Minibinder design against a DUF1707 domain-containing protein

The target was a DUF1707 domain-containing protein from Actinomycetota, and the sequence used may represent just one domain of it. The binding site was mostly helical, bringing together the target's N-terminal region, a stretch rich in acidic and polar residues, and its C-terminal tail.

Target sequence: MSMDMLQNLLGGGQKRKEYEDFVGRYDQGEPWEGIDDDEAVSRHDEIASHLSEDDYELSAREAFERLSPQQRKELGRMMRQQGKQRQVDLGEFDSDDEERYSDPQHLARMTRQVRKQKPDMMSQLLGGGGGGCGGGRGGVGGMLSNPVAKAALAGVAAMAAKRIFKK

Starting design, an 89-residue minibinder with three helices: SQFSEPEQLFIFIFYRRMQRLLRRRRAAGGGLDEDFIRRLYRDYRRKKRKAERYYRRRYRRHGLHHHHDEFRHLDEVFELMVELLRQEQ

Modelled complex:
Amino acid sequence: MSMDMLQNLLGGGQKRKEYEDFVGRYDQGEPWEGIDDDEAVSRHDEIASHLSEDDYELSAREAFERLSPQQRKELGRMMRQQGKQRQVDLGEFDSDDEERYSDPQHLARMTRQVRKQKPDMMSQLLGGGGGGCGGGRGGVGGMLSNPVAKAALAGVAAMAAKRIFKK
Amino acid sequence: SQFSEPEQLFIFIFYRRMQRLLRRRRAAGGGLDEDFIRRLYRDYRRKKRKAERYYRRRYRRHGLHHHHDEFRHLDEVFELMVELLRQEQ
């Protein structure tokens, strides 16, 4: 009721419709072919810019729960490797034991820590950061994108959108 | 509507946050009083500034003039959201 009143007062609702459509495509599941890398990054970065640290972590946990344990380990490995290359302090979430990364909560807190220090690093997981100024046409690193990273970024955005736009 | 698409998104997201914070406050025995509204306003200003930085970066990346005031109405809208929150009671 209150969300419908708010939508009527504001007029339009194009952003709500865009995120509801995005959520529908994410819910189709692997391989998420209805969502390309650019959209996963764009939706994630936009909605995350509006979330508190706690809401971001919750959305990340929910998204990572939908990944397999192997996919979570792969995501944690990527973040650790990229974080070390960029001198990100992973703190207590840095571990040589990859089994820790299979825990969605551990991974979500790690993601929160990484994003706090390097806000653009999450988007760089899909394309590699090396071509940021020169590689603009779908990214020079776009051929190196990882489907797990796409699923993670899209999932965070989708879980947040579900919570925001639910009745 | 006079609200830009970024404004609409911010308002939807922040209103949901206001609802959630009020539910937590009521579970702890509090309510929608002046002290809580002041805290909501400080949070509102902080979140608005964060969103402005995101859109400024995005516009700069796409070569657009970053003088766009996508959020020119948000200074006026906080009181409206508080009133909507009261009506939900």
């Amino acid at each position: 009721m209150s969300m419908d009143m708010l939508q009527n007062l504001l007029g339009g609702g194009q952003k709500r419709k865009e995120y509801e459509d995005f959520v529908g495509r994410y819910d189709q599941g692997e391989p998420w072919e209805g969502i390309d890398d650019d959209e996963a990054v764009s939706r994630h970065d936009e909605i995350a810019s509006h979330l508190s640290e706690d809401d971001y972590e919750l959305s990340a946990r929910e998204a990572f729960e939908r990944l397999s344990p192997q996919q979570r380990k792969e995501l944690g490995r990527m973040m650790r490797q990229q974080g070390k290359q960029r001198q990100v302090d992973l703190g207590e979430f840095d571990s040589d034991d990859e089994e820790r990364y299979s825990d969605p909560q551990h991974l979500a807190r790690m993601t929160r820590q990484v994003r706090k220090q390097k806000p653009d690093m999450m988007s760089q997981l899909l394309g590699g950061g090396g071509g940021g100024c020169g590689g603009g046409r779908g990214g020079v690193g776009g051929m190196l994108s990882n489907p797990v990273a796409k699923a993670a970024l899209a999932g965070v955005a989708a879980m947040a959108a579900k919570r925001i736009f639910k009745k | 509507s006079q609200f830009s698409e970024p404004e609409q998104l911010f308002i939807f997201i922040f209103y949901r946050r206001m609802q959630r914070l009020l539910r937590r406050r009521r579970a702890a025995g509090g309510g929608l009083d002046e002290d809580f509204i002041r805290r909501l306003y400080r949070d509102y200003r902080r979140k608005k500034r964060k969103a402005e930085r995101y859109y400024r970066r995005r516009y700069r990346r796409h070569g657009l003039h970053h003088h766009h005031d996508e959020f020119r109405h948000l200074d006026e809208v906080f009181e409206l959201m508080v009133e909507l929150l009261r009506q939900e009671q």

All structures and outcomes here were predicted by computer, and none was measured. Every replacement was made in the binder and compared with the current lead, which at first was the starting design.

Round 1. Leucine 80 to valine, in helix 3, was predicted to be tolerated. Both side chains rested against target Leu9, so the smaller hydrophobic residue apparently sufficed at this spot. With no gain, the current lead kept Leu80.

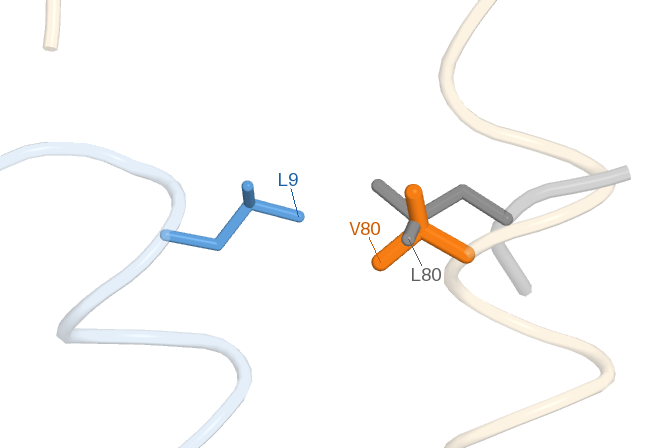
Leucine 80 to valine beside target Leu9, with the old side chain in gray, the new one in orange and target residues in blue. The close-ups each come from a single predicted structure, whose polar contacts are dashed; the text goes by what most predictions agree on, which may be fewer bonds.

Round 2. Phenylalanine 10 to serine and isoleucine 11 to tyrosine, both in helix 1, gave a large predicted loss. Phe10 had lain against target His50, and Ile11 against target Leu6 and Leu10. The variant could not be placed reliably on the target. Removing an aromatic ring and putting a bulky, partly polar one next to leucines could each have hurt, but the effects were not separated.

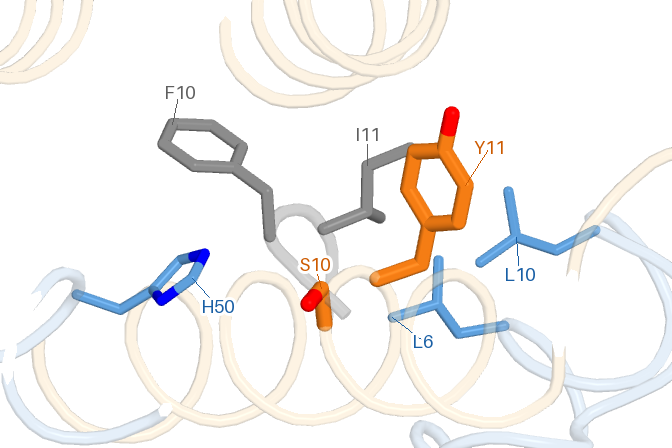
Phenylalanine 10 to serine and isoleucine 11 to tyrosine, overlaid on the earlier design's pose, with target Leu6, Leu10 and His50.

Round 3. Alanine 51 to tryptophan with tyrosine 55 to phenylalanine, in helix 2, was predicted to be damaging. Ala51 had only grazed target His50, while Tyr55 had touched target Glu46 and His50 and hydrogen-bonded to the glutamate. The variant's position was uncertain, leaving crowding by tryptophan and loss of the hydroxyl as possible causes.

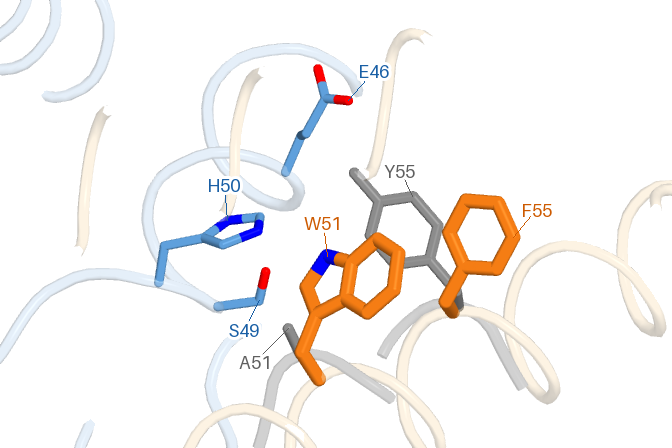
Alanine 51 to tryptophan and tyrosine 55 to phenylalanine, with target Glu46, Ser49 and His50.

Round 4. Leucine 9 to tyrosine, in helix 1, brought a predicted loss. Leu9 had nestled among target Lys15, Tyr19, Glu46 and His50. No dependable binding arrangement emerged with tyrosine, which suggests that this enclosed space suited a medium aliphatic side chain better than a longer, rigid ring.

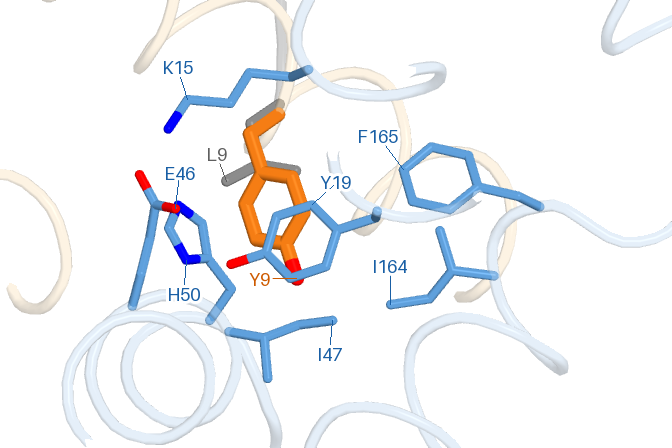
Leucine 9 to tyrosine, overlaid on the earlier design's pose, with surrounding target residues including Lys15, Tyr19, Glu46 and His50.

Round 5. Isoleucine 13 to tryptophan in helix 1 and lysine 50 to arginine in helix 2 were together predicted to be damaging. Ile13 had contacted target His50 and Ile164. Lys50 had leaned on target Ser49 and hydrogen-bonded to the backbone of target Leu51, close to the like charge of target Arg115. Arginine kept that positive charge and tryptophan added much bulk, but the modelled complex was too uncertain to implicate either.

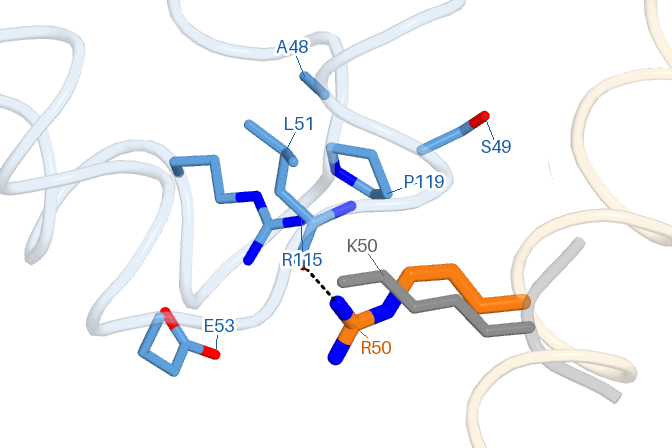
Lysine 50 to arginine, with nearby target residues including Ser49, Leu51 and Arg115.

Round 6. Glutamine 2 to proline in the N-terminal loop and arginine 58 to tyrosine in helix 2 produced a predicted gain. Position 2 had no consistent target contact before or after, and Tyr58 gave up the faint contact that arginine had made with target Glu46. Elsewhere, binder Glu5 gained a hydrogen bond to the backbone of target Lys15 and no longer sat near the like charge of target Glu18. The benefit may therefore have been indirect. Both replacements entered the current lead.

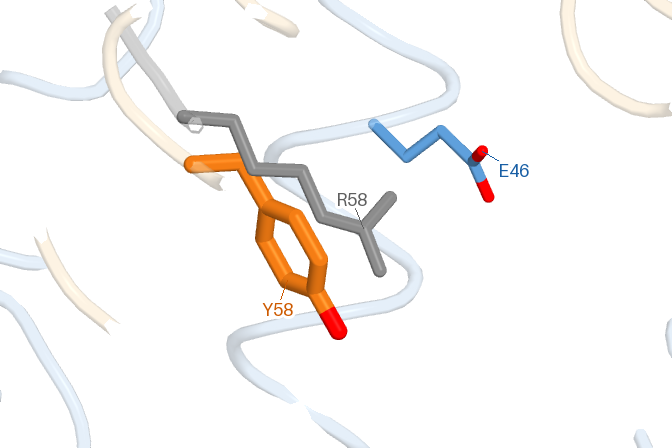
Arginine 58 to tyrosine, with target Glu46.

Round 7. Tyrosine 55 to phenylalanine, this time alone, was predicted to be damaging. The ring still met target His50 but lost both its packing and its hydrogen bond with target Glu46. Binder Glu5 also traded its backbone hydrogen bond with target Lys15 for a salt bridge and returned toward target Glu18. Since only a hydroxyl was removed, its pairing with the Glu46 carboxylate probably mattered.

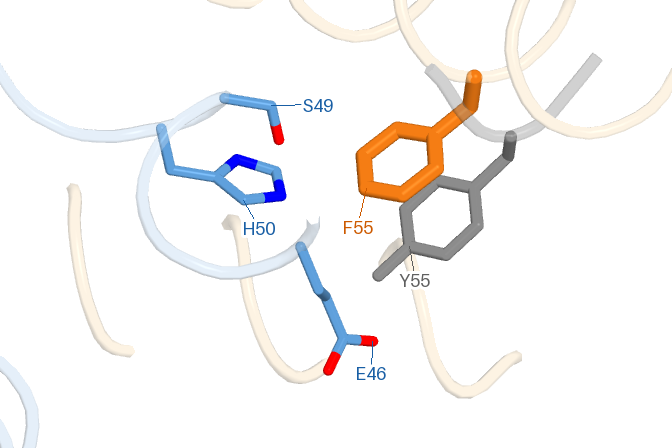
Tyrosine 55 to phenylalanine, with target Glu46, Ser49 and His50.

Round 8. Proline 2 to glutamate with arginine 17 to lysine, in helix 1, led to a predicted loss. Arg17 had hydrogen-bonded to target Ser52, whereas the shorter lysine found no lasting partner. Position 2 stayed clear of the target, but binder Glu5 lost its contacts with target Gln14 and the backbone of target Lys15. Either replacement could have been responsible.

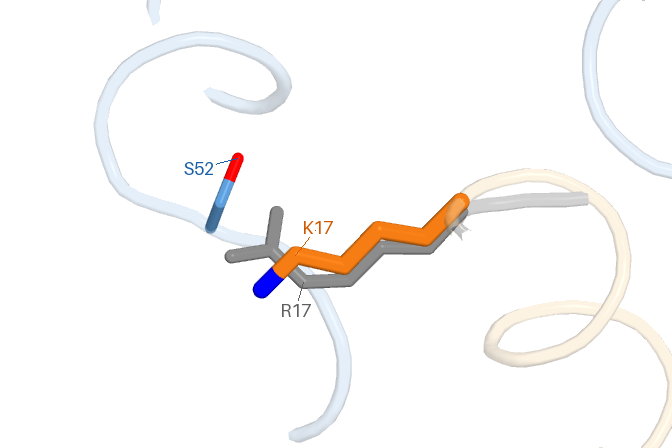
Arginine 17 to lysine, with target Ser52.

Round 9. Arginine 57 to lysine, in helix 2, was predicted to be tolerated. Both residues formed a salt bridge with target Asp120, so positive charge seemed to count for more than the shape of the charged group. The current lead retained Arg57.

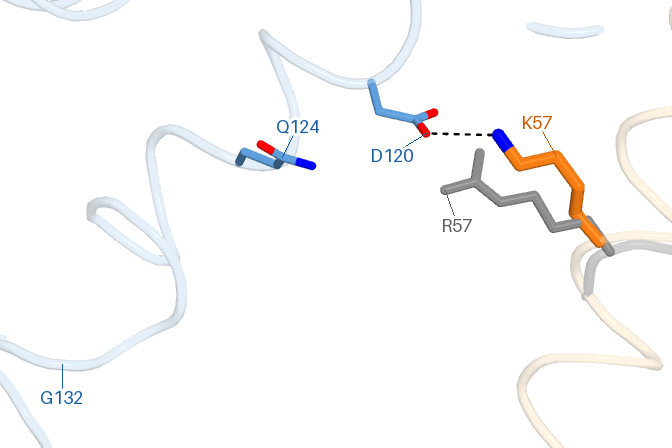
Arginine 57 to lysine, with target Asp120, Gln124 and Gly132.

Round 10. Arginine 20 to histidine, in helix 1, was predicted to be advantageous. Arginine's salt bridge with target Asp55 disappeared, and histidine made no regular contact in its place. The binder shifted, with its Phe3 leaving target Leu10 for target Met1 and Met5, and its Pro2 also reaching target Met5. This new hydrophobic packing may have contributed, though the local contacts did not explain the gain. His20 was carried forward.

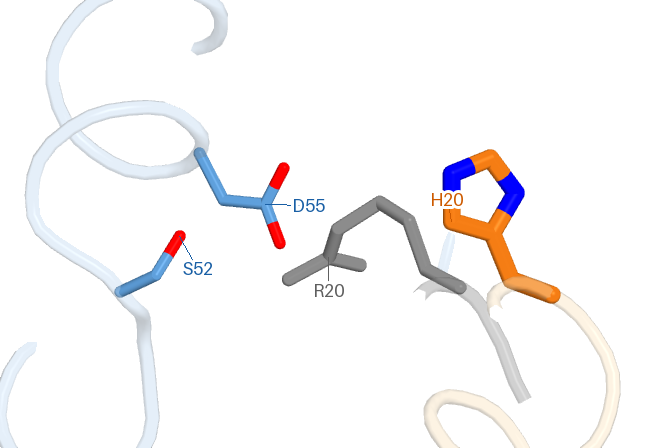
Arginine 20 to histidine, with target Ser52 and Asp55.

Round 11. Phenylalanine 3 to isoleucine, in the N-terminal loop, and leucine 9 to serine caused a large predicted loss. Phe3 had covered target Met1, Met5 and Leu9, of which isoleucine reached only Met1. Ser9 hydrogen-bonded to target Lys15 and Glu46 but lost leucine's packing against those residues and target His50. The new polar bonds apparently could not make up for the reduced packing at the two positions.

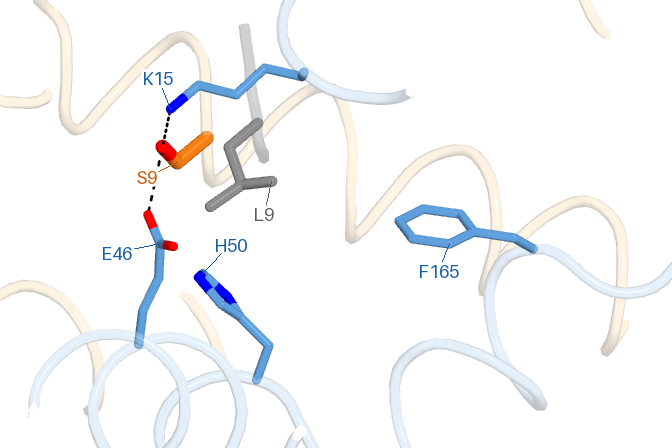
Leucine 9 to serine, with target Lys15, Glu46, His50 and Phe165.

Round 12. Isoleucine 13 to tryptophan with alanine 51 to arginine was predicted to be severely damaging. In the current lead both original residues touched target His50, and Ile13 also met target Ile164. The variant had no trustworthy placement. As in rounds 3 and 5, crowding around target His50 was a plausible cause, although neither position was ever enlarged on its own.

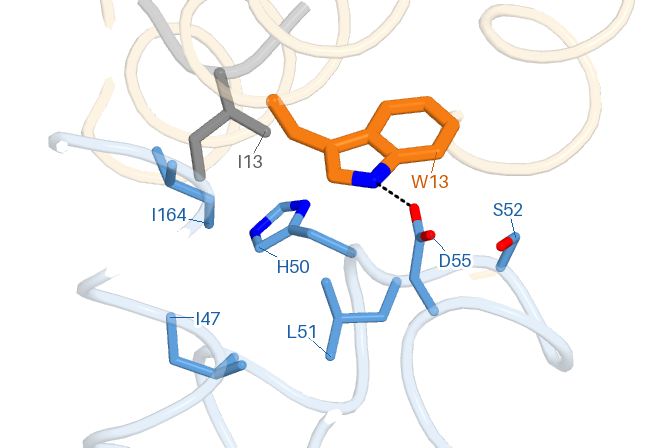
Isoleucine 13 to tryptophan, with nearby target residues including His50, Leu51 and Ile164.

Round 13. Tyrosine 54 to phenylalanine, in helix 2, resulted in a large predicted loss. Either ring lay along target Asp45, Glu46 and Ser49, but the binder moved, and its Phe3 went from target Met1 and Met5 back to target Leu10. A hydroxyl may suit this acidic, polar surface, yet the contacts offered no clear account of so large an effect.

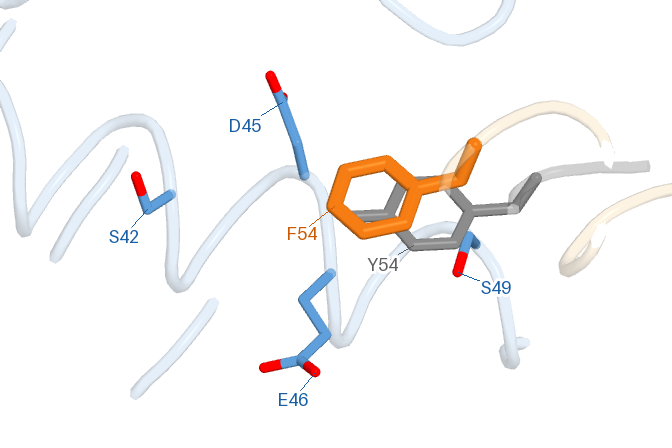
Tyrosine 54 to phenylalanine, with target Ser42, Asp45, Glu46 and Ser49.

Round 14. Tyrosine 15 to leucine, in helix 1, was predicted to be tolerated. Leucine preserved the contact with target Leu10, suggesting that hydrophobic surface was enough here. Binder Glu5 gained packing against target Gln14 and Lys15, while binder Arg17 lost a salt bridge with target Asp55. Tyr15 stayed in the current lead.

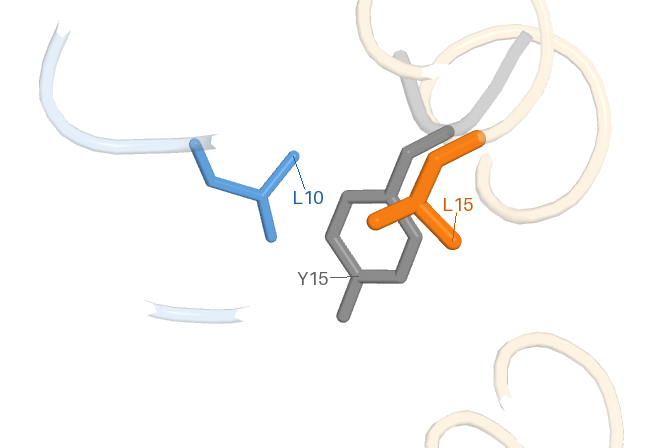
Tyrosine 15 to leucine, with target Leu10.

Round 15. Isoleucine 13 to valine and lysine 47 to serine, in helix 2, yielded a predicted gain. Valine kept the contacts with target His50 and Ile164 using less bulk, while serine gave up lysine's contact with target Ser52. Smaller side chains may have let the helices settle more comfortably, but neither replacement could be credited alone. Binder Glu5 came against target Lys15, and binder Phe3 moved from the methionines to target Leu10. A similar move had accompanied the loss in round 13, so it was a poor guide to outcome. Both replacements joined the current lead.

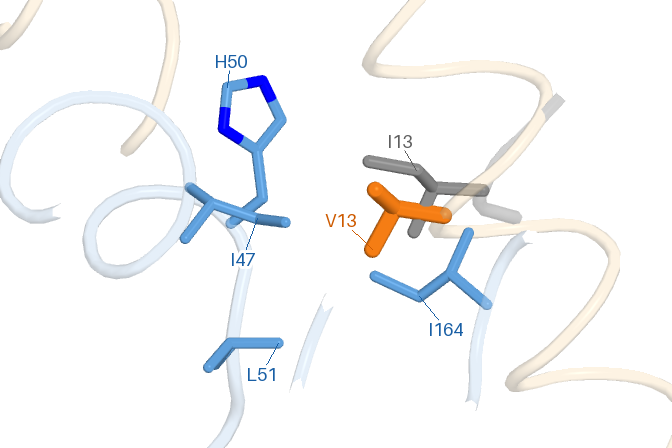
Isoleucine 13 to valine, with target Ile47, His50, Leu51 and Ile164.

Round 16. Tyrosine 55 to asparagine was predicted to be damaging. The shorter side chain lost the hold on target Glu46 and His50, and binder Ala51 also parted from that histidine. Together with round 7, this suggested that neither a ring nor a polar group sufficed alone, and that tyrosine worked by supplying both at the necessary reach.

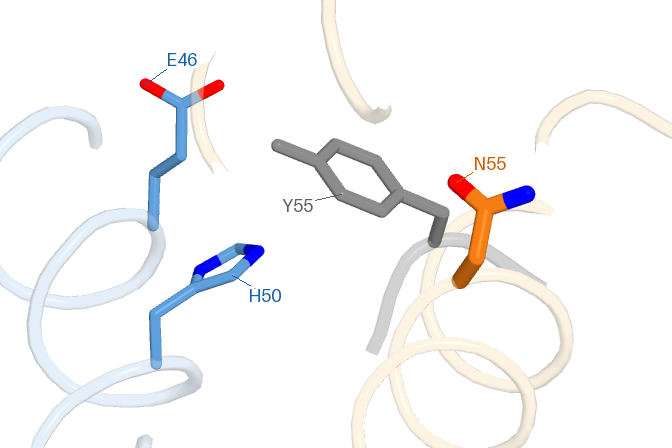
Tyrosine 55 to asparagine, with target Glu46 and His50.

Round 17. Phenylalanine 12 to leucine and arginine 16 to lysine, both in helix 1, gave a predicted loss. Leucine still touched target Met3, Gln7, Leu10 and Phe165 but no longer reached target Leu6 and Arg16. Lysine kept only the contact with target Ile164, losing arginine's packing on target Met3 and Lys166 and its hydrogen bonds to the backbone of target Arg163, Ile164 and Lys166. A broad ring and a guanidinium group both seemed useful for bridging the target's two ends, though their shares were unresolved.

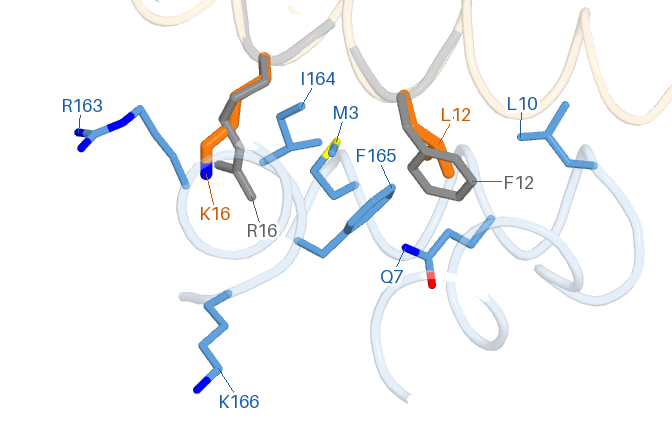
Phenylalanine 12 to leucine and arginine 16 to lysine, with target residues including Met3, Leu10, Ile164, Phe165 and Lys166.

Round 18. Isoleucine 11 to leucine was predicted to be damaging. The side chain switched from target Leu6 to target Leu10 as the binder shifted. Binder Phe12 lost target Met3, and binder Glu5 lost its salt bridge with target Lys15. Because the two isomers are similar in size and hydrophobicity, the position of the branch probably mattered.

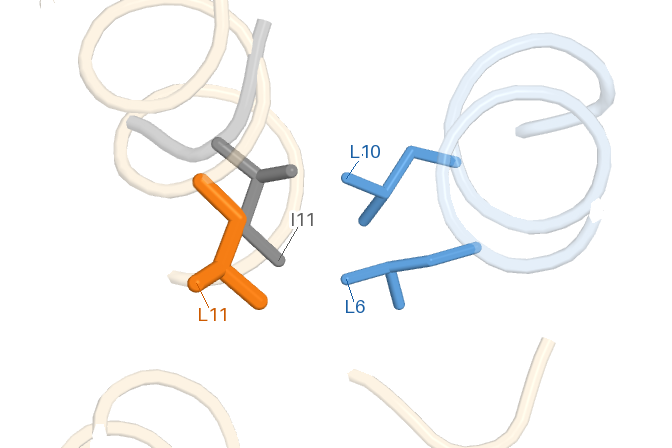
Isoleucine 11 to leucine, with target Leu6 and Leu10.

The best design was the lead from round 15, which showed a large predicted gain over the start and a confidently modelled interface. It carried glutamine 2 to proline, isoleucine 13 to valine, arginine 20 to histidine, lysine 47 to serine and arginine 58 to tyrosine. Of these, only Val13 made a steady contact with the target.

Final sequence: SPFSEPEQLFIFVFYRRMQHLLRRRRAAGGGLDEDFIRRLYRDYRRSKRKAERYYRRYYRRHGLHHHHDEFRHLDEVFELMVELLRQEQ

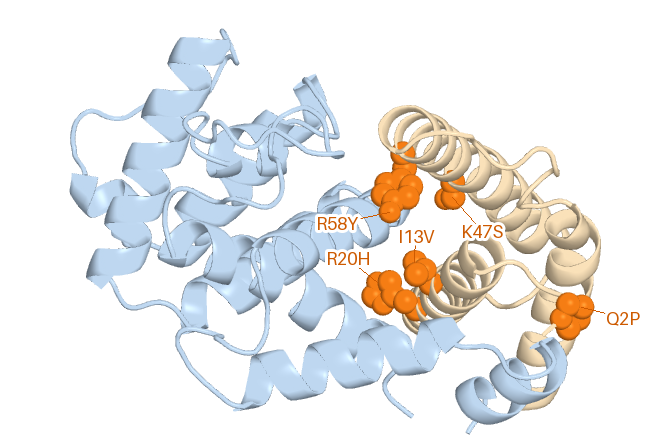
The whole final complex, with the target in pale blue, the binder in pale orange and side chains that differ from the start as orange spheres.

Overall, the predictions favored a closely fitted hydrophobic face on binder helix 1. Leu9 sat among target Lys15, Tyr19, Glu46 and His50, Ile11 met target Leu6, and compact Val13 lay between target His50 and Ile164. Paired replacements gave less direct support for aromatic residues at binder positions 3, 10 and 12, and for arginine at 16 to engage the backbone of the target's tail. On helix 2, the predictions favored tyrosines at 54 and 55, hydroxyls included, against the polar surface around target Glu46. There was more latitude at 57, where either arginine or lysine paired with target Asp120, and at 15 and 80, where smaller hydrophobic residues were tolerated.

The predictions argued against bulky residues at binder positions 9, 13 and 51 near target His50, against trading hydrophobic packing for small polar side chains, and against assuming that a conservative replacement at 11, 54 or 55 would be harmless.